Researcher: The target is a TfoX/Sxy family protein from Actinomycetes.

Target sequence: MELLDRVRTLLPDAEEKRMFGGVSFMVEGAMAVAVGPDGLMVRVDRAERESLLDRPGVAEQRMGERVMGGWVRVDAGALAEDAVLREWVGRVVA

Starting binder: PTADEAIERIRRMLAAGADPDDIMEVLAEAARADIGEEVFRTSRRAHREPLEELSPPPADDEEQ

Predicted complex (target, then binder):
């Protein structure tokens, strides 16, 4: 199953908006997860970002030379297990 | 807001060195208004290097 379909299963009530050449999932009016062919951009607590970067396949999301303090990217290769994907997606659900 | 207004706002924010998370909020607002794809695509064309990492690998031009 494609990563996009797996995220749809986990966020069945989220609005989908096309963005970044992929699909962004809006949770309670906020952009929470953006799905692309290489993985996810996931909104995270700024206080947690540094520790999350130690996880496999997790990298800083940048805008040019500037780091996006409220986001990380997670490589699709690190998301093969449903439990791992569910944890990442679960972070954005209240 | 119109797409032109959001595109201009993003241009000014990028030129001013604004916090990328604030620029993402403008993009999210555009997405909620169903103009996000246009706003992002136009802004990325004008400011490729800052916005390059927000794009997946090149796909067929099905965005239009």
């Amino acid at each position: 199953m494609e990563l996009l379909d797996r995220v749809r299963t986990l966020l069945p009530d989220a609005e989908e908006k096309r963005m970044f050449g992929g699909v962004s999932f809006m949770v309670e009016g906020a952009m929470a997860v953006a799905v692309g062919p290489d993985g996810l951009m996931v909104r995270v607590d700024r206080a947690e970002r540094e520790s999350l970067l130690d996880r496999p396949g997790v990298a800083e999301q940048r805008m040019g030379e500037r780091v996006m303090g409220g986001w990380v990217r997670v490589d699709a290769g690190a998301l093969a297990e449903d439990a791992v994907l569910r944890e990442w997606v679960g972070r954005v659900v209240a | 807001p119109t797409a032109d207004e959001a595109i201009e706002r993003i241009r000014r924010m990028l030129a001013a060195g604004a916090d990328p998370d604030d620029i993402m909020e403008v993009l999210a607002e555009a997405a909620r208004a169903d103009i996000g794809e246009e706003v992002f695509r136009t802004s990325r064309r004008a400011h490729r290097e800052p916005l390059e990492e927000l794009s997946p690998p090149p796909a067929d031009d099905e965005e239009q």

Modeller: All the structures and binding outcomes discussed here are computed, and none is measured.

Researcher: What do the binder substitutions A28R and P50G do?

Modeller: A28, in the binder's second helix, rests against target M31, while loop residue P50 shares a backbone hydrogen bond with target G64. The variant is predicted to bind worse than the starting design, which remains the baseline. G50 keeps its bond and R28 reaches target G29 and A30, but binder D19 loses its salt bridge to target R46, and binder D21 its hydrogen bonds to target G69 and G70. Those losses may outweigh the gains.

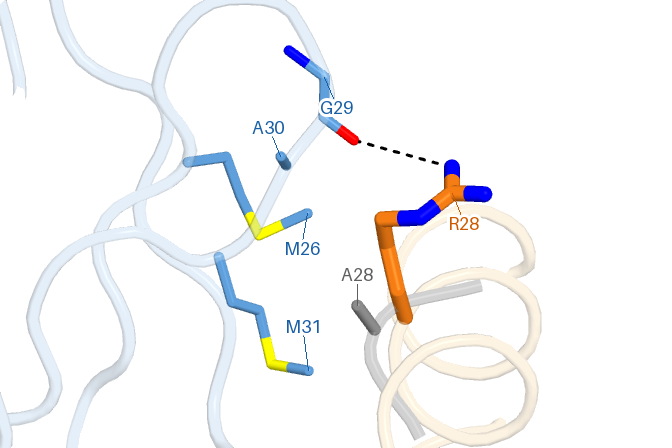
A28R beside target G29, A30 and M31, with the old side chain gray, the new one orange and target residues blue. Here and below, any dashes link polar atoms that lie close in one sampled model; some don't hold up in repeat predictions, and the text doesn't count them.

Researcher: What about tyrosines in that loop, P50Y and L54Y?

Modeller: P50 bonds to target G64, and L54 lies against target F20, M41 and Q61. This is expected to be a weaker binder. Neither tyrosine finds a lasting contact, and binder E53 loses its backbone bond to target Q61, suggesting that the loop cannot seat both rings.

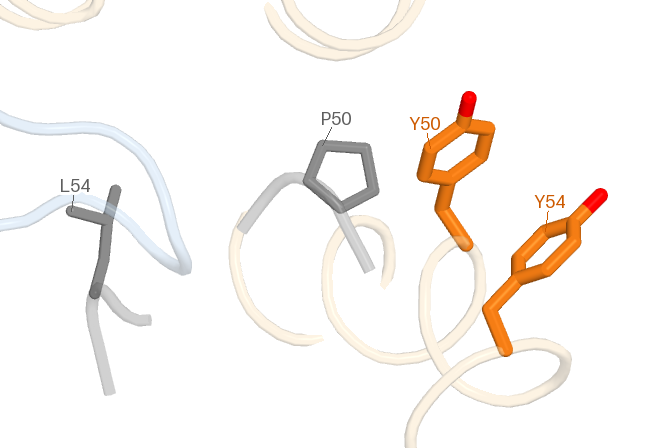
L54Y and P50Y, with the old binder laid onto the new pose.

Researcher: And E53Q with L54W?

Modeller: E53 touches target Q61 and R62, next to L54 on target F20, M41 and Q61. Predicted binding is worse. Q53 meets target Q61 and R73, while W54 spreads over target V35 to P37 and G39 to M41. Position 54 leaves target F20, however, and binder E25 loses its salt bridge to target R43, so the new packing may cost more than it brings.

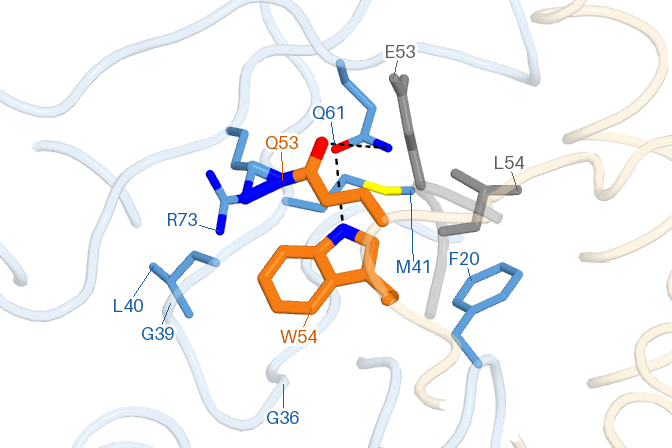
L54W and E53Q near target F20, M41, Q61 and R73.

Researcher: How do D34E, E37Y and F40M fare?

Modeller: D34 forms a salt bridge with target K17. In the third helix, E37 pairs with target R18 and F40 touches target F20. The variant is predicted to bind worse. It has no reliable placement on the target, so contacts cannot explain why.

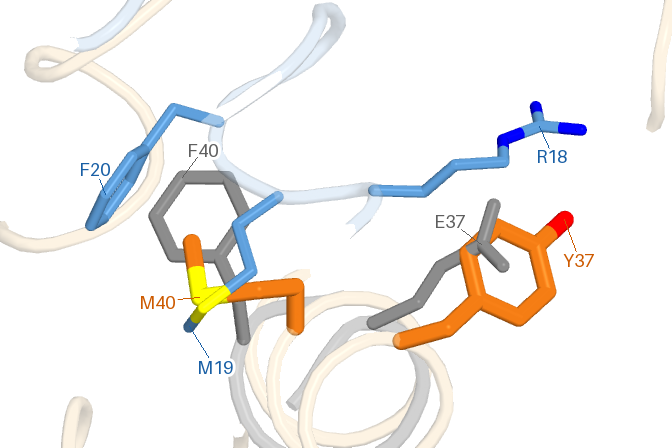
F40M and E37Y with target R18, M19 and F20.

Researcher: What happens with L27V and P50A?

Modeller: L27, in the second helix, sits against target M19 and F20, and P50 bonds to target G64. A much weaker binder is expected, with an uncertain binding geometry. Valine is shorter than leucine and less suited to helices, which might matter, though its effect cannot be separated from that of P50A.

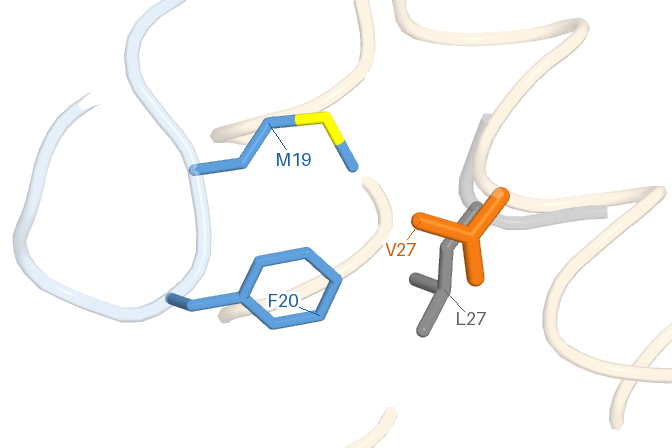
L27V beside target M19 and F20.

Researcher: Toward the binder's tail, what about P56Y and P57N?

Modeller: P56 touches target G21 and P37, and P57 touches target D38. This variant is predicted to bind better and becomes the baseline. Y56 settles against target F20, A34 to P37 and M41, and hydrogen-bonds to the backbones of F20, A34 and M41. N57 only grazes the target. Unlike proline, tyrosine offers a backbone NH and a broad aromatic ring, which plausibly suit this largely nonpolar patch, although neither substitution appears alone.

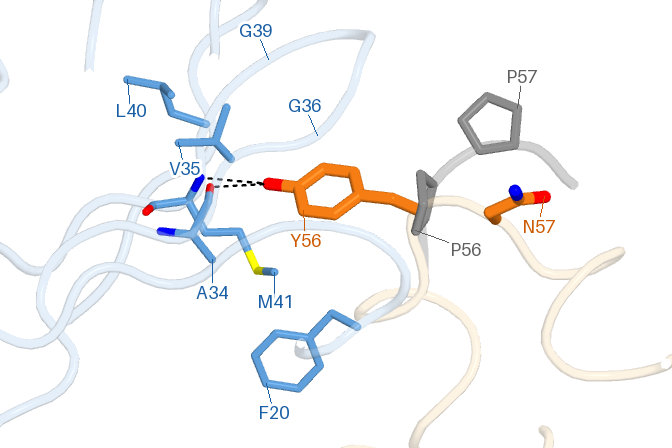
P56Y and P57N with target F20, A34, V35, G36 and M41.

Researcher: From there, what do E25D and L27F do?

Modeller: E25 now just brushes target R43, while L27 contacts target M19 and F20. Predicted binding is about the same, so the baseline stays. D25 makes a salt bridge to target R43, and F27 keeps the leucine's partners, suggesting room for a larger hydrophobic side chain.

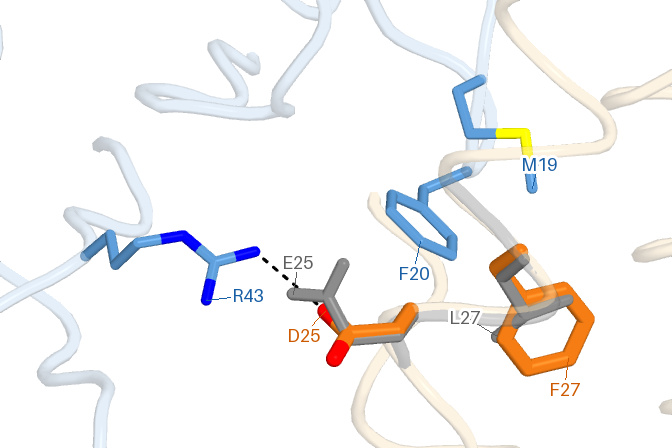
L27F and E25D with target M19, F20 and R43.

Researcher: How about I23Y, E37F and E49K?

Modeller: I23 leans on target M63, E37 lies along target R18, and E49 skims target G64 and E65. The variant is predicted to bind far worse. No dependable complex emerges, leaving the responsible substitution unclear.

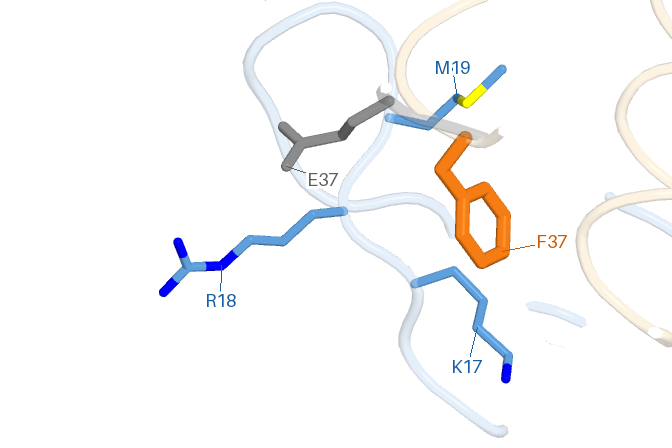
E37F near target K17, R18 and M19, with the variant laid onto the earlier design's pose.

Researcher: And R32Y, E37D and E53Y?

Modeller: R32 touches target M26 and hydrogen-bonds to the backbone of target G29. E37 meets target R18, and the E53 backbone bonds to target Q61 and R73. This is expected to be a far weaker binder. Its position is too uncertain to read new contacts or a cause.

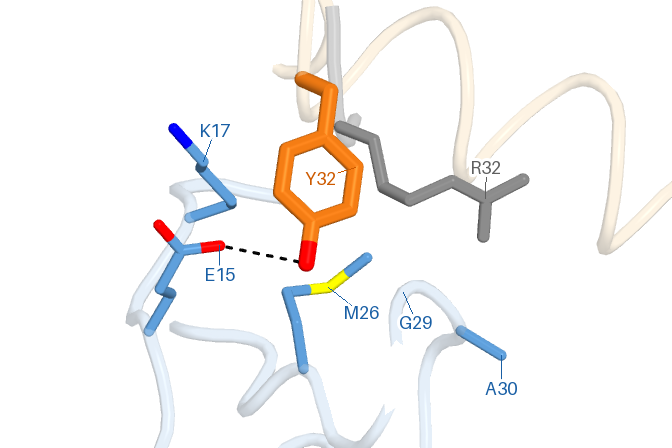
R32Y near target K17, M26, G29 and A30.

Researcher: What comes of L51K, E53A and L54M?

Modeller: L51 covers target M63, E53 bonds to target Q61 and R73, and L54 contacts target F20, M41 and Q61. Binding is predicted to be much worse, with no well-defined arrangement. Placing a charged lysine beside a nonpolar methionine is one possible cost.

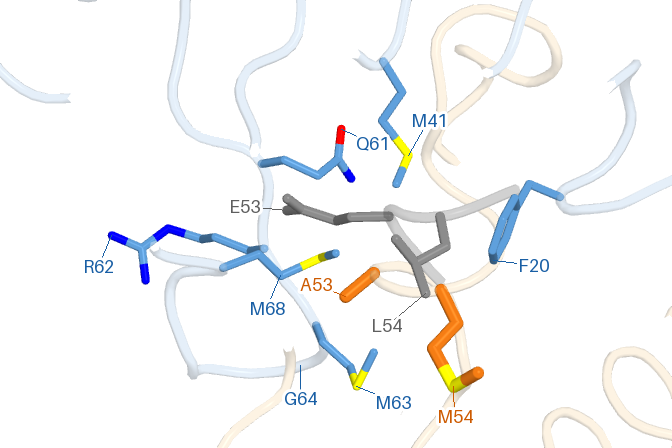
L54M and E53A near target F20, M41, Q61 and M63.

Researcher: What if E25D is paired with L54F?

Modeller: E25 has little contact with target R43, while L54 fits against target F20, M41 and Q61. The pair is expected to give a weaker binder. D25 again bridges to target R43, and F54 adds target M63 and M68. But binder Y56 stops packing against target F20, and binder D21 loses its bond to target G69. Since E25D also appears in a neutral variant, crowding by F54 seems the likelier cause.

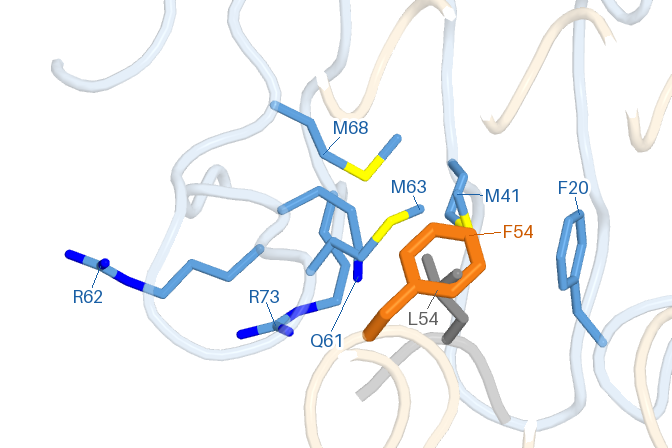
L54F among target F20, M41, Q61, M63 and M68.

Researcher: What about D19N, A31N and D34L?

Modeller: D19 and D34 form salt bridges with target R46 and K17 respectively, and A31 touches that same lysine. The variant is predicted to bind far worse and cannot be placed with confidence. Removing the negative charges that face these basic residues may contribute.

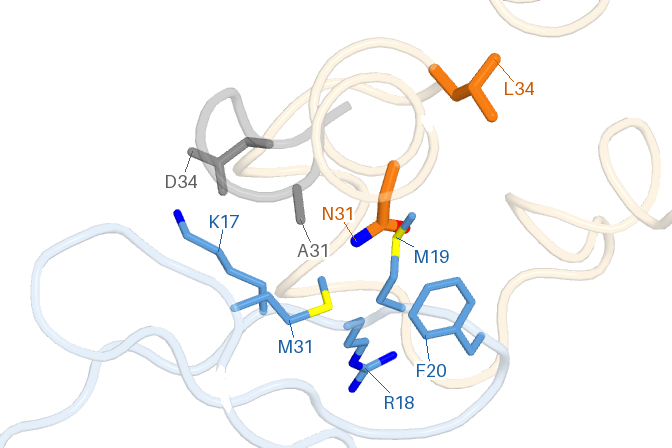
A31N and D34L near target K17, R18 and M19, with the variant laid onto the earlier design's pose.

Researcher: How do P50E, E53G and S55F fare?

Modeller: P50 bonds to target G64 and E53 to target Q61 and R73, both through their backbones, while S55 hardly reaches target F20. This is expected to be a much stronger binder, and it becomes the baseline. E50 and G53 preserve those bonds, and binder E52 adds a backbone bond to target G64. F55 nestles among target F20, V35 to P37, G39 to M41 and R73, taking over much of the patch used by binder Y56. Burying a ring in place of a small polar serine probably helps, and glycine may let the loop bend to seat it, but their contributions are not isolated.

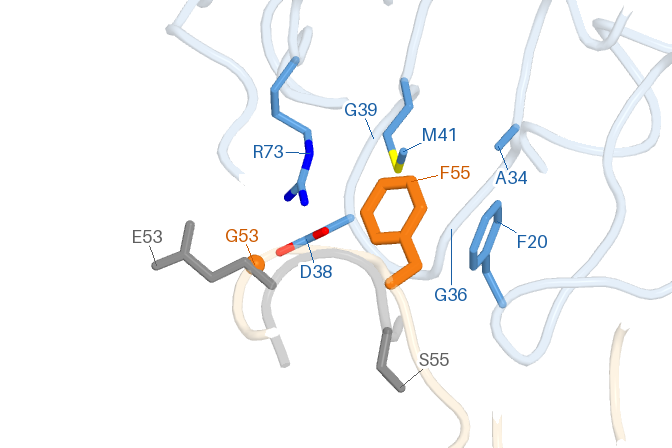
S55F and E53G with target F20, G36, G39, M41 and R73.

Researcher: On that baseline, what do E25D and E50N do?

Modeller: E25 has no lasting target partner, and E50 bonds to target G64. Predicted binding is essentially unchanged, and neither substitution is kept. D25 forms its salt bridge with target R43, again without evident benefit. N50 retains the backbone bond, which apparently does not require glutamate.

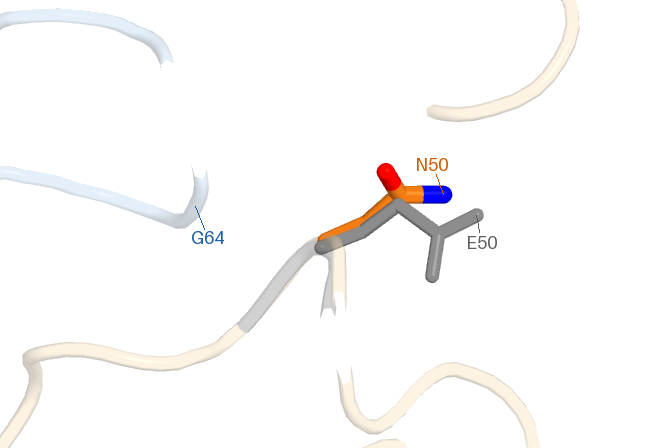
E50N beside target G64.

Researcher: And A31E with Y56I?

Modeller: A31 touches target K17 and M19, while Y56 holds a backbone bond to target F20. The variant is predicted to bind far worse. Yet E31 adds contacts with target S24 and M26, and I56 keeps the bond while touching target F20, V35, G36 and L40. Elsewhere, binder P20 loses target M68, binder R32 its bond to target K17, and binder L54 its contact with target M41. The new side chains may disturb the wider fit.

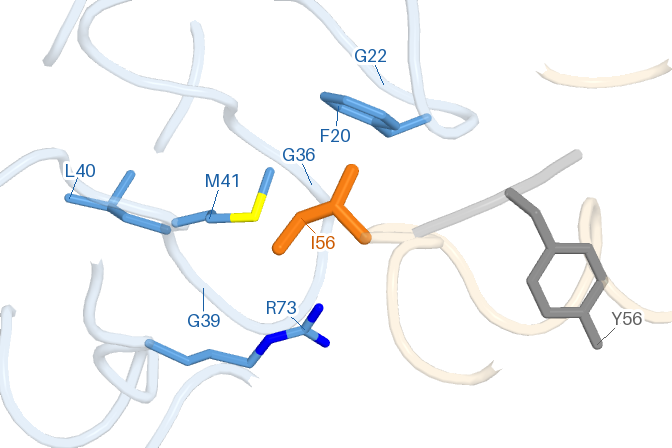
Y56I near target F20, G36 and L40, with the old binder laid onto the new pose.

Researcher: What happens with P20I, D21Y and D34G?

Modeller: P20 rests on target M63, R66 and M68. D21 pairs with target R46 and bonds to the backbones of target G69 and G70, and D34 pairs with target K17. A far weaker binder is expected, with no trustworthy pose. Losing both carboxylates is a plausible reason, though P20I could also matter.

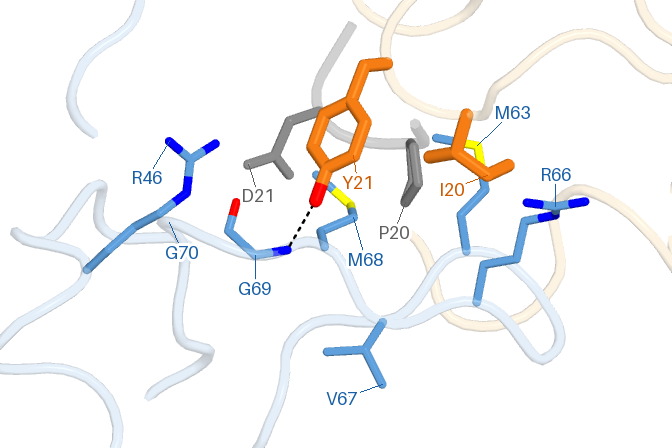
D21Y and P20I near target R46, M68, G69 and G70.

Researcher: How about G53V and F55L?

Modeller: G53 bonds to target Q61 and R73, and F55 fills the patch around target F20, G36 and M41. Predicted binding is much worse. V53 loses those bonds and instead touches target F20, M41 and M63, while binder L54 leaves target F20. L55 reaches only target A34, G36 and M41. The loop seems to rearrange and fill the patch less fully.

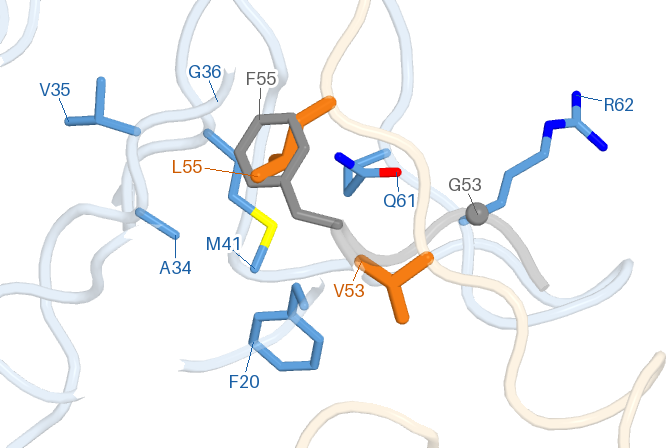
F55L and G53V near target F20, A34, G36 and M41, with the old binder laid onto the new pose.

Researcher: And A18F with M24R?

Modeller: The A18 backbone bonds to target R66, and M24 sits among target F20, M68 and W71. The variant is predicted to bind far worse, and its placement is unresolved. Arginine's charge probably suits that hydrophobic cluster poorly, although A18F may share the blame.

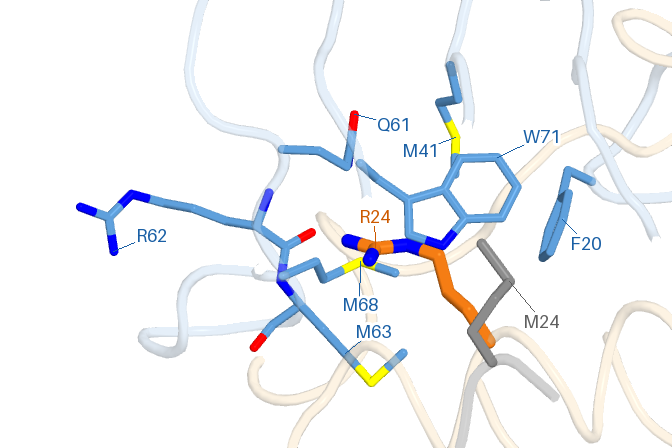
M24R near target F20, M68 and W71, with the variant laid onto the earlier design's pose.

Researcher: Which design comes out best overall?

Modeller: The one carrying P50E, E53G, S55F, P56Y and P57N. It has a confidently modelled interface and is predicted to bind far better than the start.

Final binder: PTADEAIERIRRMLAAGADPDDIMEVLAEAARADIGEEVFRTSRRAHREELEGLFYNPADDEEQ

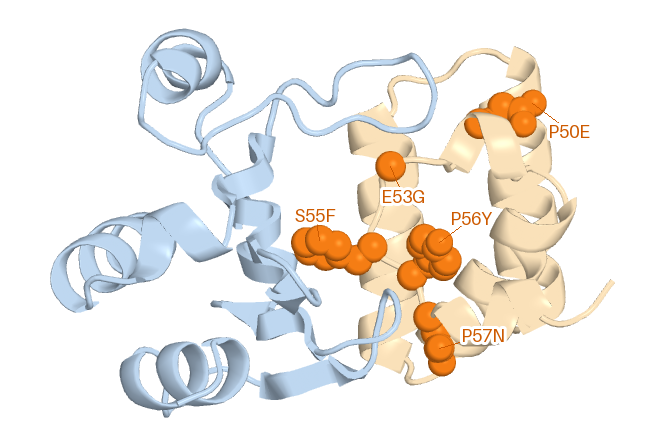
The whole final complex, with the target pale blue, the binder pale orange and side chains that differ from the start as orange spheres.

Researcher: What does this target want from a binder?

Modeller: The predictions favor hydrophobic packing around target F20 and M41, supplied by binder M24, L27, F40, L54 and F55. They favor an aromatic ring in the patch between target V35 and M41, delivered here from binder position 55, with leucine kept at 54. Binder positions 50, 52, 53 and 56 contribute backbone hydrogen bonds, with glycine at 53 and tyrosine at 56 in the best combination. Around that core, the preferred design keeps acidic D19 and D21 facing target R46, D34 facing target K17 and E37 facing target R18, along with small alanines at 28 and 31.

Because the substitutions come in groups, these preferences are inferences. The predictions argue against aromatics at binder position 54, charges at 24 or 51, and removing those acidic residues. They also caution against pursuing contacts for their own sake: a salt bridge to target R43 brings no apparent gain, and new packing can come at the expense of the existing fit.